Scientist: The target is the bacterial PhnA protein: MFWRIITHTCGHRERISADGPYVVVEQRLRKARQSMCDSCTGHVNRWDNKLLGFCDLWGTQRQCDQAEPIRRRALNRVDALARHARIGEQDAFAVLRRQILHRDDAAWWIEHRDDAVEILAQNIEL

The starting nanobody, numbered sequentially along its chain, is: QVQLVETGGGLVQPGGSLRLSCTASGFTIKSSLLTWYRQAPGKQRELVAVIGASGSSTNYTDSVRGRFTISRDNTKNMVYLQMNSLKPEDTAVYYCNVFLRRSWGQGTQVTVSS

Co-folded model of the target and the binder:
Amino acid sequence: MFWRIITHTCGHRERISADGPYVVVEQRLRKARQSMCDSCTGHVNRWDNKLLGFCDLWGTQRQCDQAEPIRRRALNRVDALARHARIGEQDAFAVLRRQILHRDDAAWWIEHRDDAVEILAQNIEL
Amino acid sequence: QVQLVETGGGLVQPGGSLRLSCTASGFTIKSSLLTWYRQAPGKQRELVAVIGASGSSTNYTDSVRGRFTISRDNTKNMVYLQMNSLKPEDTAVYYCNVFLRRSWGQGTQVTVSS
Repeated sequence: MFWRIITHTCGHRERISADGPYVVVEQRLRKARQSMCDSCTGHVNRWDNKLLGFCDLWGTQRQCDQAEPIRRRALNRVDALARHARIGEQDAFAVLRRQILHRDDAAWWIEHRDDAVEILAQNIEL
Repeated sequence: QVQLVETGGGLVQPGGSLRLSCTASGFTIKSSLLTWYRQAPGKQRELVAVIGASGSSTNYTDSVRGRFTISRDNTKNMVYLQMNSLKPEDTAVYYCNVFLRRSWGQGTQVTVSS
């Protein structure tokens, strides 16, 4: 079992397997050196979402890190749909957007990664 | 595919009443926010009324407030628009739509004329 230590763009180090064909190992190492570590990626995603007005997620750290890009995509989808809103839909989109920003259950976001917007759009009261 | 169907239009005299219905083919409108729109000849489609998912929240454009009532029966997958004290300016094609659904039905014609 062979290992190499690389330094990510964030300055953190990672121990990466160097077992396997030369070309595959070199690609793996190059990709790792050109990216942030998983922890810094999670931090950046959380910071970016905080700036967009998302609440803090509740769950394990792994669940929260996984949910951050999922909820970001949901917000982006709602904002795209809202740009083509029919007259009279603005209040409904505002409610939906607020529900996305305040849905704090990380496990819920993971479970509903493909249908969150449709589910939150049900049961809208004005 | 999935379609909304508007029914209940017709010709009525000023001061008359009509009840429009909105049903869905191929899906349930239960628990969905629903909006009625209307379009008179040569005009843009305008909002008439909106009803929230449970039926407890409603709102109306000013020109119909007090005359029109939107309601729903989620057990029957139905939404209604009761139109009372009809005026010639209510003449239009009426459409229902469900939030996030992009398609329009054919609508139902309401004509208020002497």

Colleague: All the structures and outcomes here are model predictions, and none comes from an experiment.

Scientist: Is the design with S31N, V50K and A53S predicted to bind worse than the starting nanobody?

Colleague: No, better, and it becomes the parent. In CDR2, S53 keeps alanine's backbone hydrogen bond to target I124 and adds bonds to I124 and E125. K50 still touches target L126, while gaining a salt bridge to D91 and a bond to the G88 backbone. In CDR1, N31 trades a backbone bond with target N123 for contact with Q122. The added polar contacts may help, but no swap can take the credit alone.

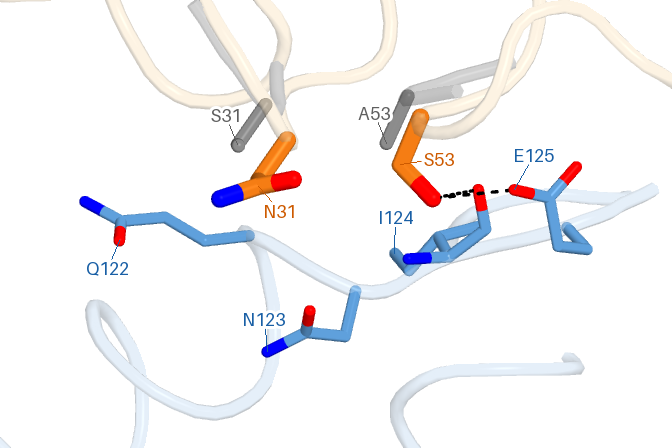
A53S and S31N near target Q122 to E125, with old side chains gray, new ones orange and target residues blue. The close-ups each come from a single predicted structure, whose polar contacts are dashed; some don't hold up in repeat predictions, and the text doesn't count them.

Scientist: What consequence does R102D have for binding?

Colleague: Predicted binding becomes stronger, making this the parent. The old CDR3 arginine bonds to target R86 only through its backbone, whereas aspartate forms a salt bridge with it. Offering the opposite charge probably explains the gain, which comes even though the binder's S53 loses its bonds to target E125.

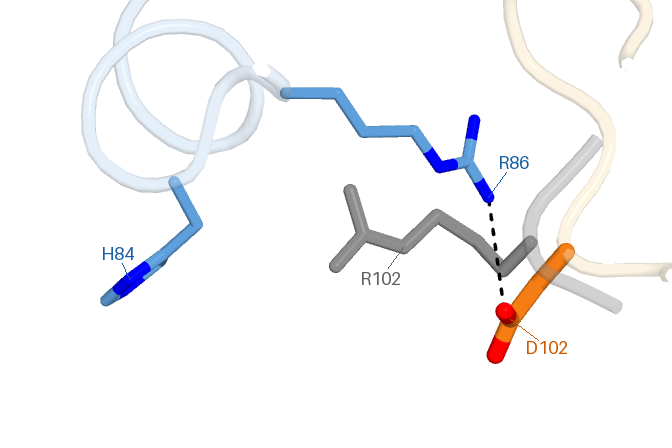
R102D beside target H84 and R86.

Scientist: How do L33T, K50V and S57N affect the favorability of binding?

Colleague: It goes down in the prediction, so the parent stays. In CDR1, T33 exchanges leucine's hydrophobic contact with target I124 and L126 for hydrogen bonds to the backbone of A121 to N123. V50 gives up the salt bridge to target D91, and N57 bonds to N123 and I124 instead of E125 and L126. The binder's S53 also loses its bonds to target I124, suggesting that CDR2 settles into a poorer position.

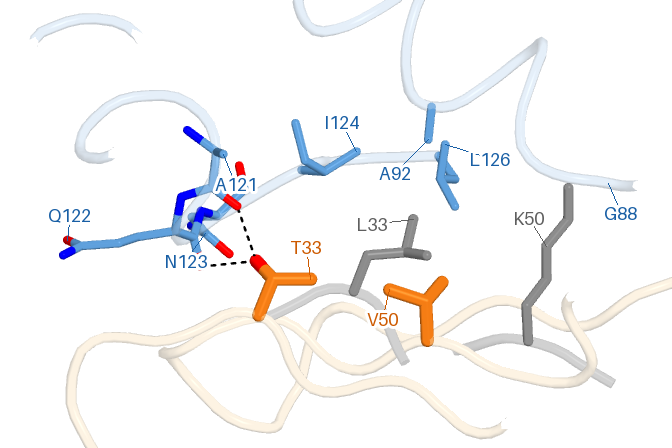
L33T and K50V with target G88, A92, I124 and L126.

Scientist: True or false: N31S, S53P and S57N would favor binding over the parent.

Colleague: False; they are predicted to disfavor it strongly. Proline has neither a hydroxyl nor a backbone NH, and P53 touches target N123 and I124 without serine's hydrogen bonds. N57 keeps a bond to target E125 but loses L126, while S31 rests against Q122, which asparagine only grazes. I suspect the lost CDR2 bonds matter most.

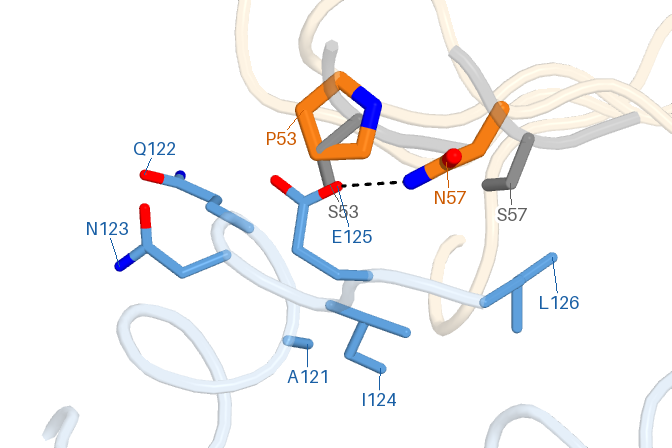
S53P and S57N along target A121 to L126.

Scientist: Is the L33V, K50V and N97S design predicted to bind worse than the parent?

Colleague: No, it does better and takes over as parent. V33 keeps hydrophobic contact with target I124, though not L126, which V50 still touches. In CDR3, S97 bonds to target R86 as asparagine does. Smaller side chains may let the surfaces fit more closely, since the binder's L47 now meets target G88 and its S53 nestles against I124. The K50 salt bridge appears dispensable in this combination.

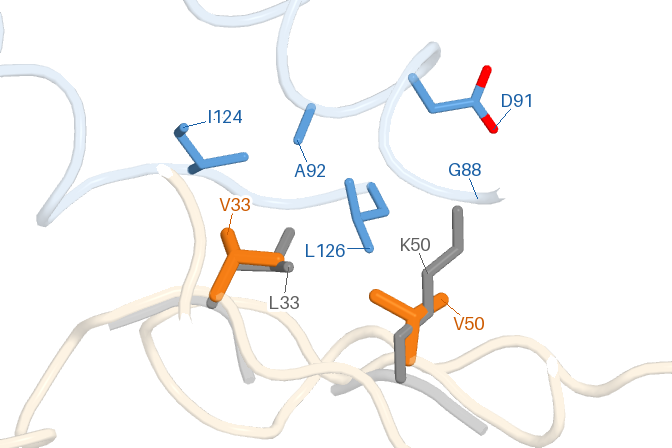
L33V and K50V among target G88, D91, A92, I124 and L126.

Scientist: What do V50Y, S53M and R101Q do to binding?

Colleague: Predicted binding becomes much weaker, and the parent stands. No reliable pose emerges, so I can only reason from the parent's contacts. Tyrosine adds bulk where V50 meets target L126, and methionine removes the hydroxyl with which S53 can bond to the target backbone at Q122 to I124. R101 reaches target R86 through its backbone, which glutamine could also do.

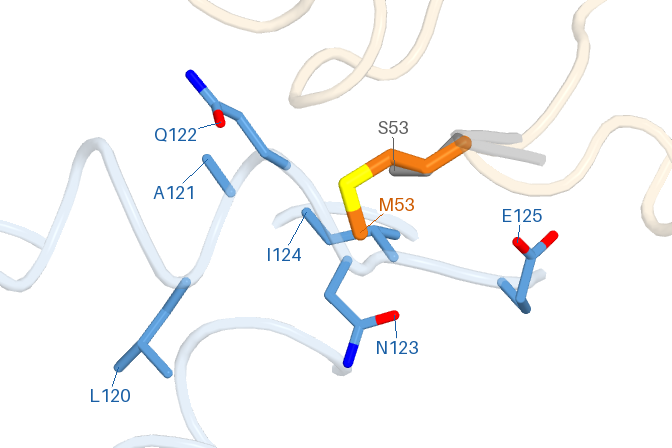
S53M laid onto the earlier design's pose, near target L120 to E125.

Scientist: How is the favorability of binding affected by I51M, S53I and F99A?

Colleague: The computed favorability falls steeply, leaving the pose uncertain and the parent in place. In the parent, CDR3's F99 lies against target E89, A92, F93, L96 and I124, a largely hydrophobic patch that alanine could hardly fill. Isoleucine also removes the S53 hydroxyl. I51 only brushes target L126, making that swap a less obvious cause.

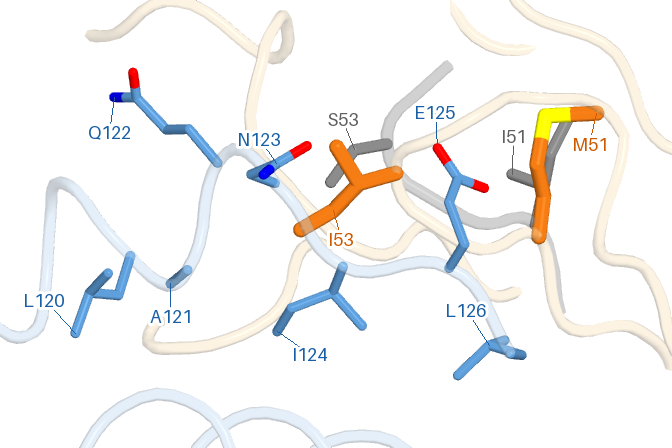
S53I and I51M laid onto the earlier design's pose, beside target L120 to L126.

Scientist: True or false: V50I, S56T and R101G would favor binding.

Colleague: False; the prediction is far worse than the parent's, with no dependable pose. The contacts don't explain this well. Isoleucine could still meet target L126, and threonine retains a hydroxyl like the one S56 offers target E125. Glycine might loosen the CDR3 backbone that bonds to target R86, but that is conjecture.

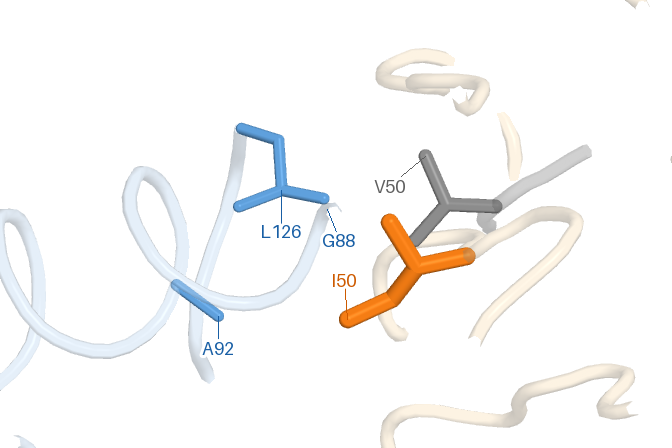
V50I near target G88, A92 and L126.

Scientist: Is the N31L, G52S and S53V design expected to bind worse?

Colleague: Yes, far worse, and it cannot be placed with confidence. Leucine replaces the polar N31 beside target Q122. Serine adds a side chain where G52 skims target I124 to L126, possibly crowding that stretch, and valine takes away the neighboring S53 hydroxyl. Their effects can't be separated here.

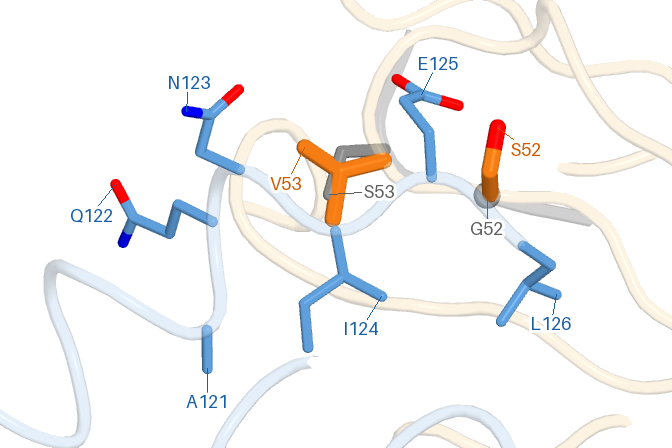
S53V and G52S laid onto the earlier design's pose, along target A121 to L126.

Scientist: What consequence do S97N, L100G and S103T have?

Colleague: Modelled binding weakens greatly, with no trustworthy pose. Glycine removes the side chain with which L100 touches target F93, and may make CDR3 floppier. Asparagine at 97 bonds to target R86 in earlier parents, and S103 hardly reaches that residue, so L100G is my main suspect.

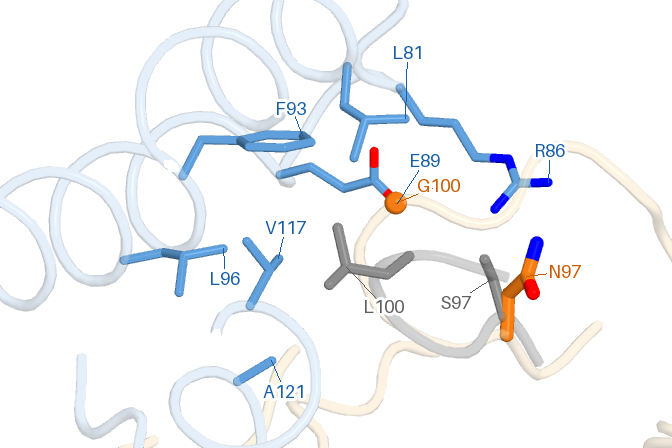
L100G and S97N laid onto the earlier design's pose, near target R86, E89 and F93.

Scientist: How do I51N, S56I and S97Y affect favorability?

Colleague: It drops sharply in the prediction, and the pose is unresolved. Isoleucine cannot reproduce the S56 side-chain bond to target E125, and tyrosine may be too large where S97 meets target R86. I51 has little contact with the target, though a polar replacement could disturb the nanobody's own packing.

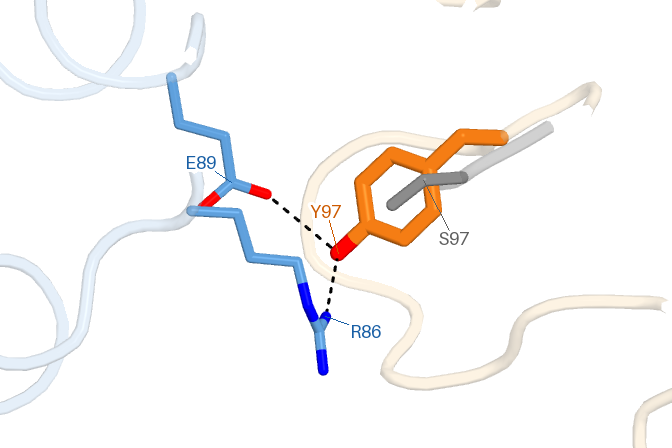
S97Y beside target R86 and E89.

Scientist: True or false: S53R, S57I and D102E would favor binding.

Colleague: False; they are expected to disfavor it heavily, and no convincing pose appears. Arginine is much larger than S53, which sits close against the target backbone. Isoleucine lacks the hydroxyl that S57 can offer target E125 and L126. Glutamate preserves the charge facing target R86, although its extra length could alter the salt bridge.

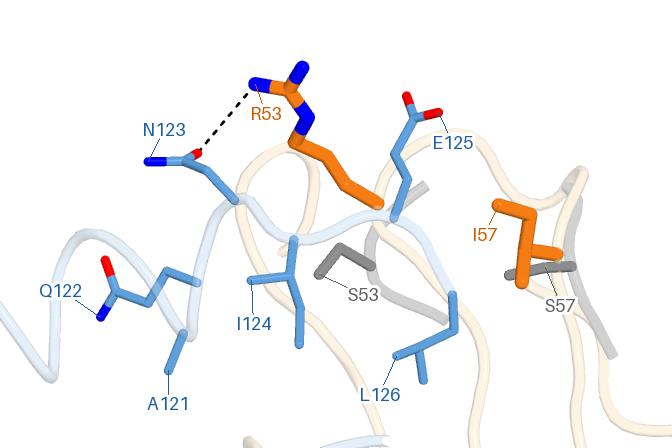
S53R and S57I along target A121 to L126.

Scientist: Is the F99H design predicted to bind worse than the parent?

Colleague: Yes, far worse, and this swap alone is enough to leave the pose uncertain. Histidine keeps a ring but is smaller and more polar. I infer that the patch around target A92, F93, L96 and I124 needs a large nonpolar partner, which also fits the poor result of the design containing F99A.

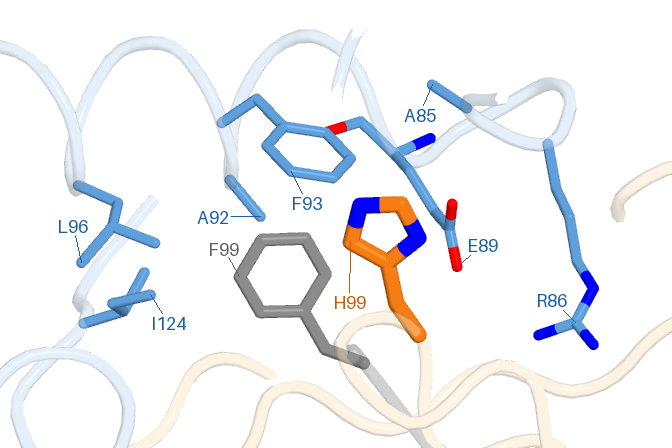
F99H laid onto the earlier design's pose, among target E89, A92, F93, L96 and I124.

Scientist: What happens to binding with V33L, S97N and R101G?

Colleague: It is predicted to become much weaker, without a reliable pose. L33 and N97 return to residues that contact target I124 and R86 in earlier parents, so the contacts offer little explanation. Both designs containing R101G fare badly, hinting that glycine unsettles CDR3, but neither isolates it.

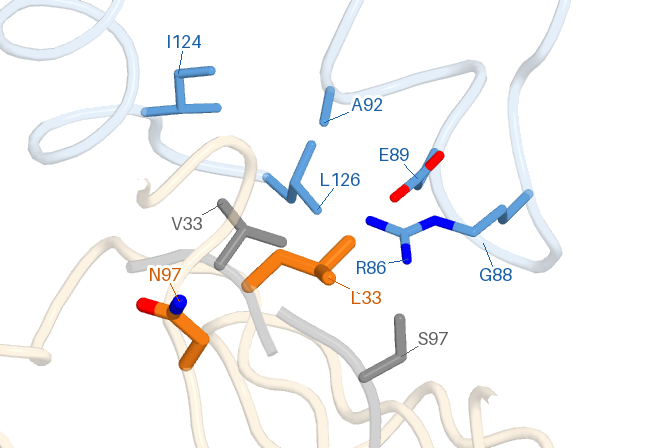
V33L and S97N near target R86, E89, I124 and L126.

Scientist: How does S53V by itself affect favorability?

Colleague: The predicted favorability goes down a long way. Valine touches target I124 and E125, but serine's hydrogen bonds to the backbone of Q122 to I124 disappear, and the binder's S57 loses its hold on target E125. A small polar side chain seems to suit this exposed backbone best, consistent with the other designs that replace S53.

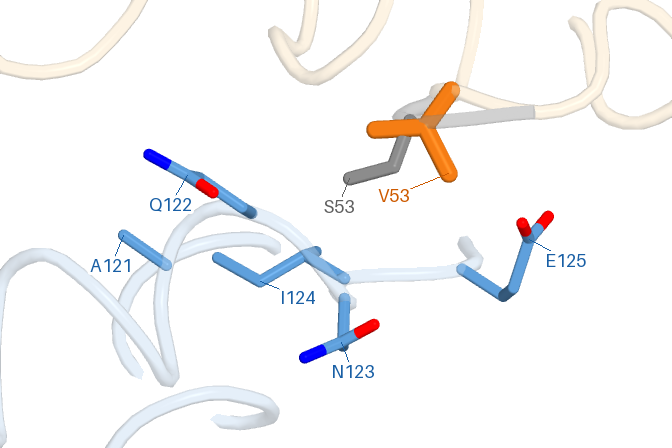
S53V beside target A121 to E125.

Scientist: True or false: G52L, S53I and L100H would favor binding.

Colleague: False; computed binding is far poorer, and the pose is unclear. Leucine and isoleucine put bulk where G52 and S53 approach target I124, and the serine hydroxyl is lost. Histidine also makes a more polar partner for target F93 than L100. Any of these could contribute.

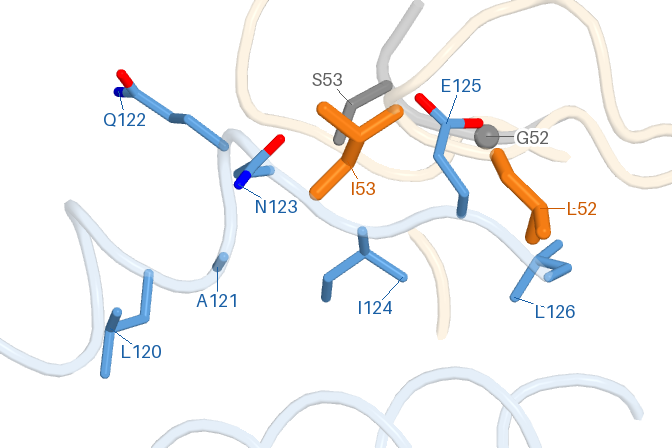
S53I and G52L laid onto the earlier design's pose, along target L120 to L126.

Scientist: Is the D102L design expected to bind worse?

Colleague: Yes, far worse, so the parent remains. Leucine replaces the salt bridge to target R86 with just a backbone hydrogen bond. The binder's F99 and L100 gain contact with target A121, but its V50 loses L126 and its S53 loses bonds to Q122 and N123. Together with R102D, this suggests that the negative charge matters.

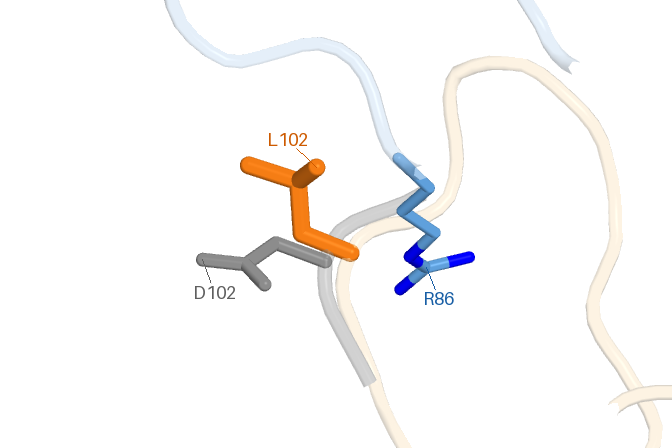
D102L beside target R86.

Scientist: Which design is best overall?

Colleague: The parent carrying S31N, L33V, A53S, N97S and R102D, with position 50 back at valine. It is predicted to bind far better than the start, though confidence in its interface is only moderate. Its sequence is: QVQLVETGGGLVQPGGSLRLSCTASGFTIKNSVLTWYRQAPGKQRELVAVIGSSGSSTNYTDSVRGRFTISRDNTKNMVYLQMNSLKPEDTAVYYCSVFLRDSWGQGTQVTVSS

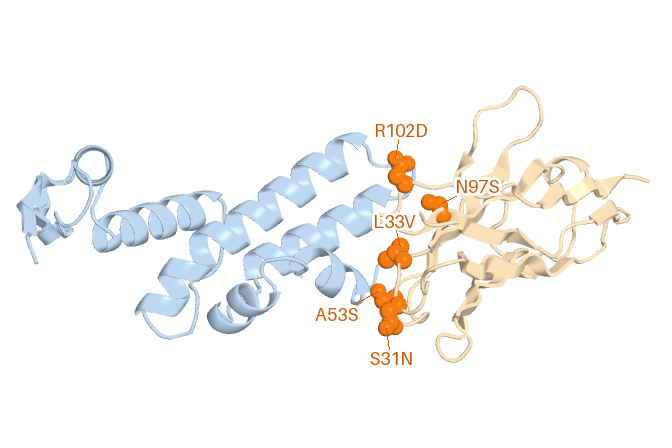
The whole final complex, with the target pale blue, the binder pale orange and side chains that differ from the start as orange spheres.

Scientist: What does this target want from a binder?

Colleague: The predictions favor a negative charge at binder position 102 facing target R86, phenylalanine at 99 against the patch around F93, and serine at 53 bonding to the backbone of Q122 to I124. Single swaps support each of these.

Less directly, they favor compact hydrophobic residues at binder positions 33 and 50 for target I124 and L126, leucine at 100 for F93, serines at 54, 56 and 57 for E125, and serine at 97 for R86.

They argue against losing the charge at binder position 102, putting a smaller or more polar residue at 99, or placing bulky or nonpolar residues at 53. Adding a side chain at 52 and introducing glycine at 100 or 101 also look risky, though those swaps appear only alongside others.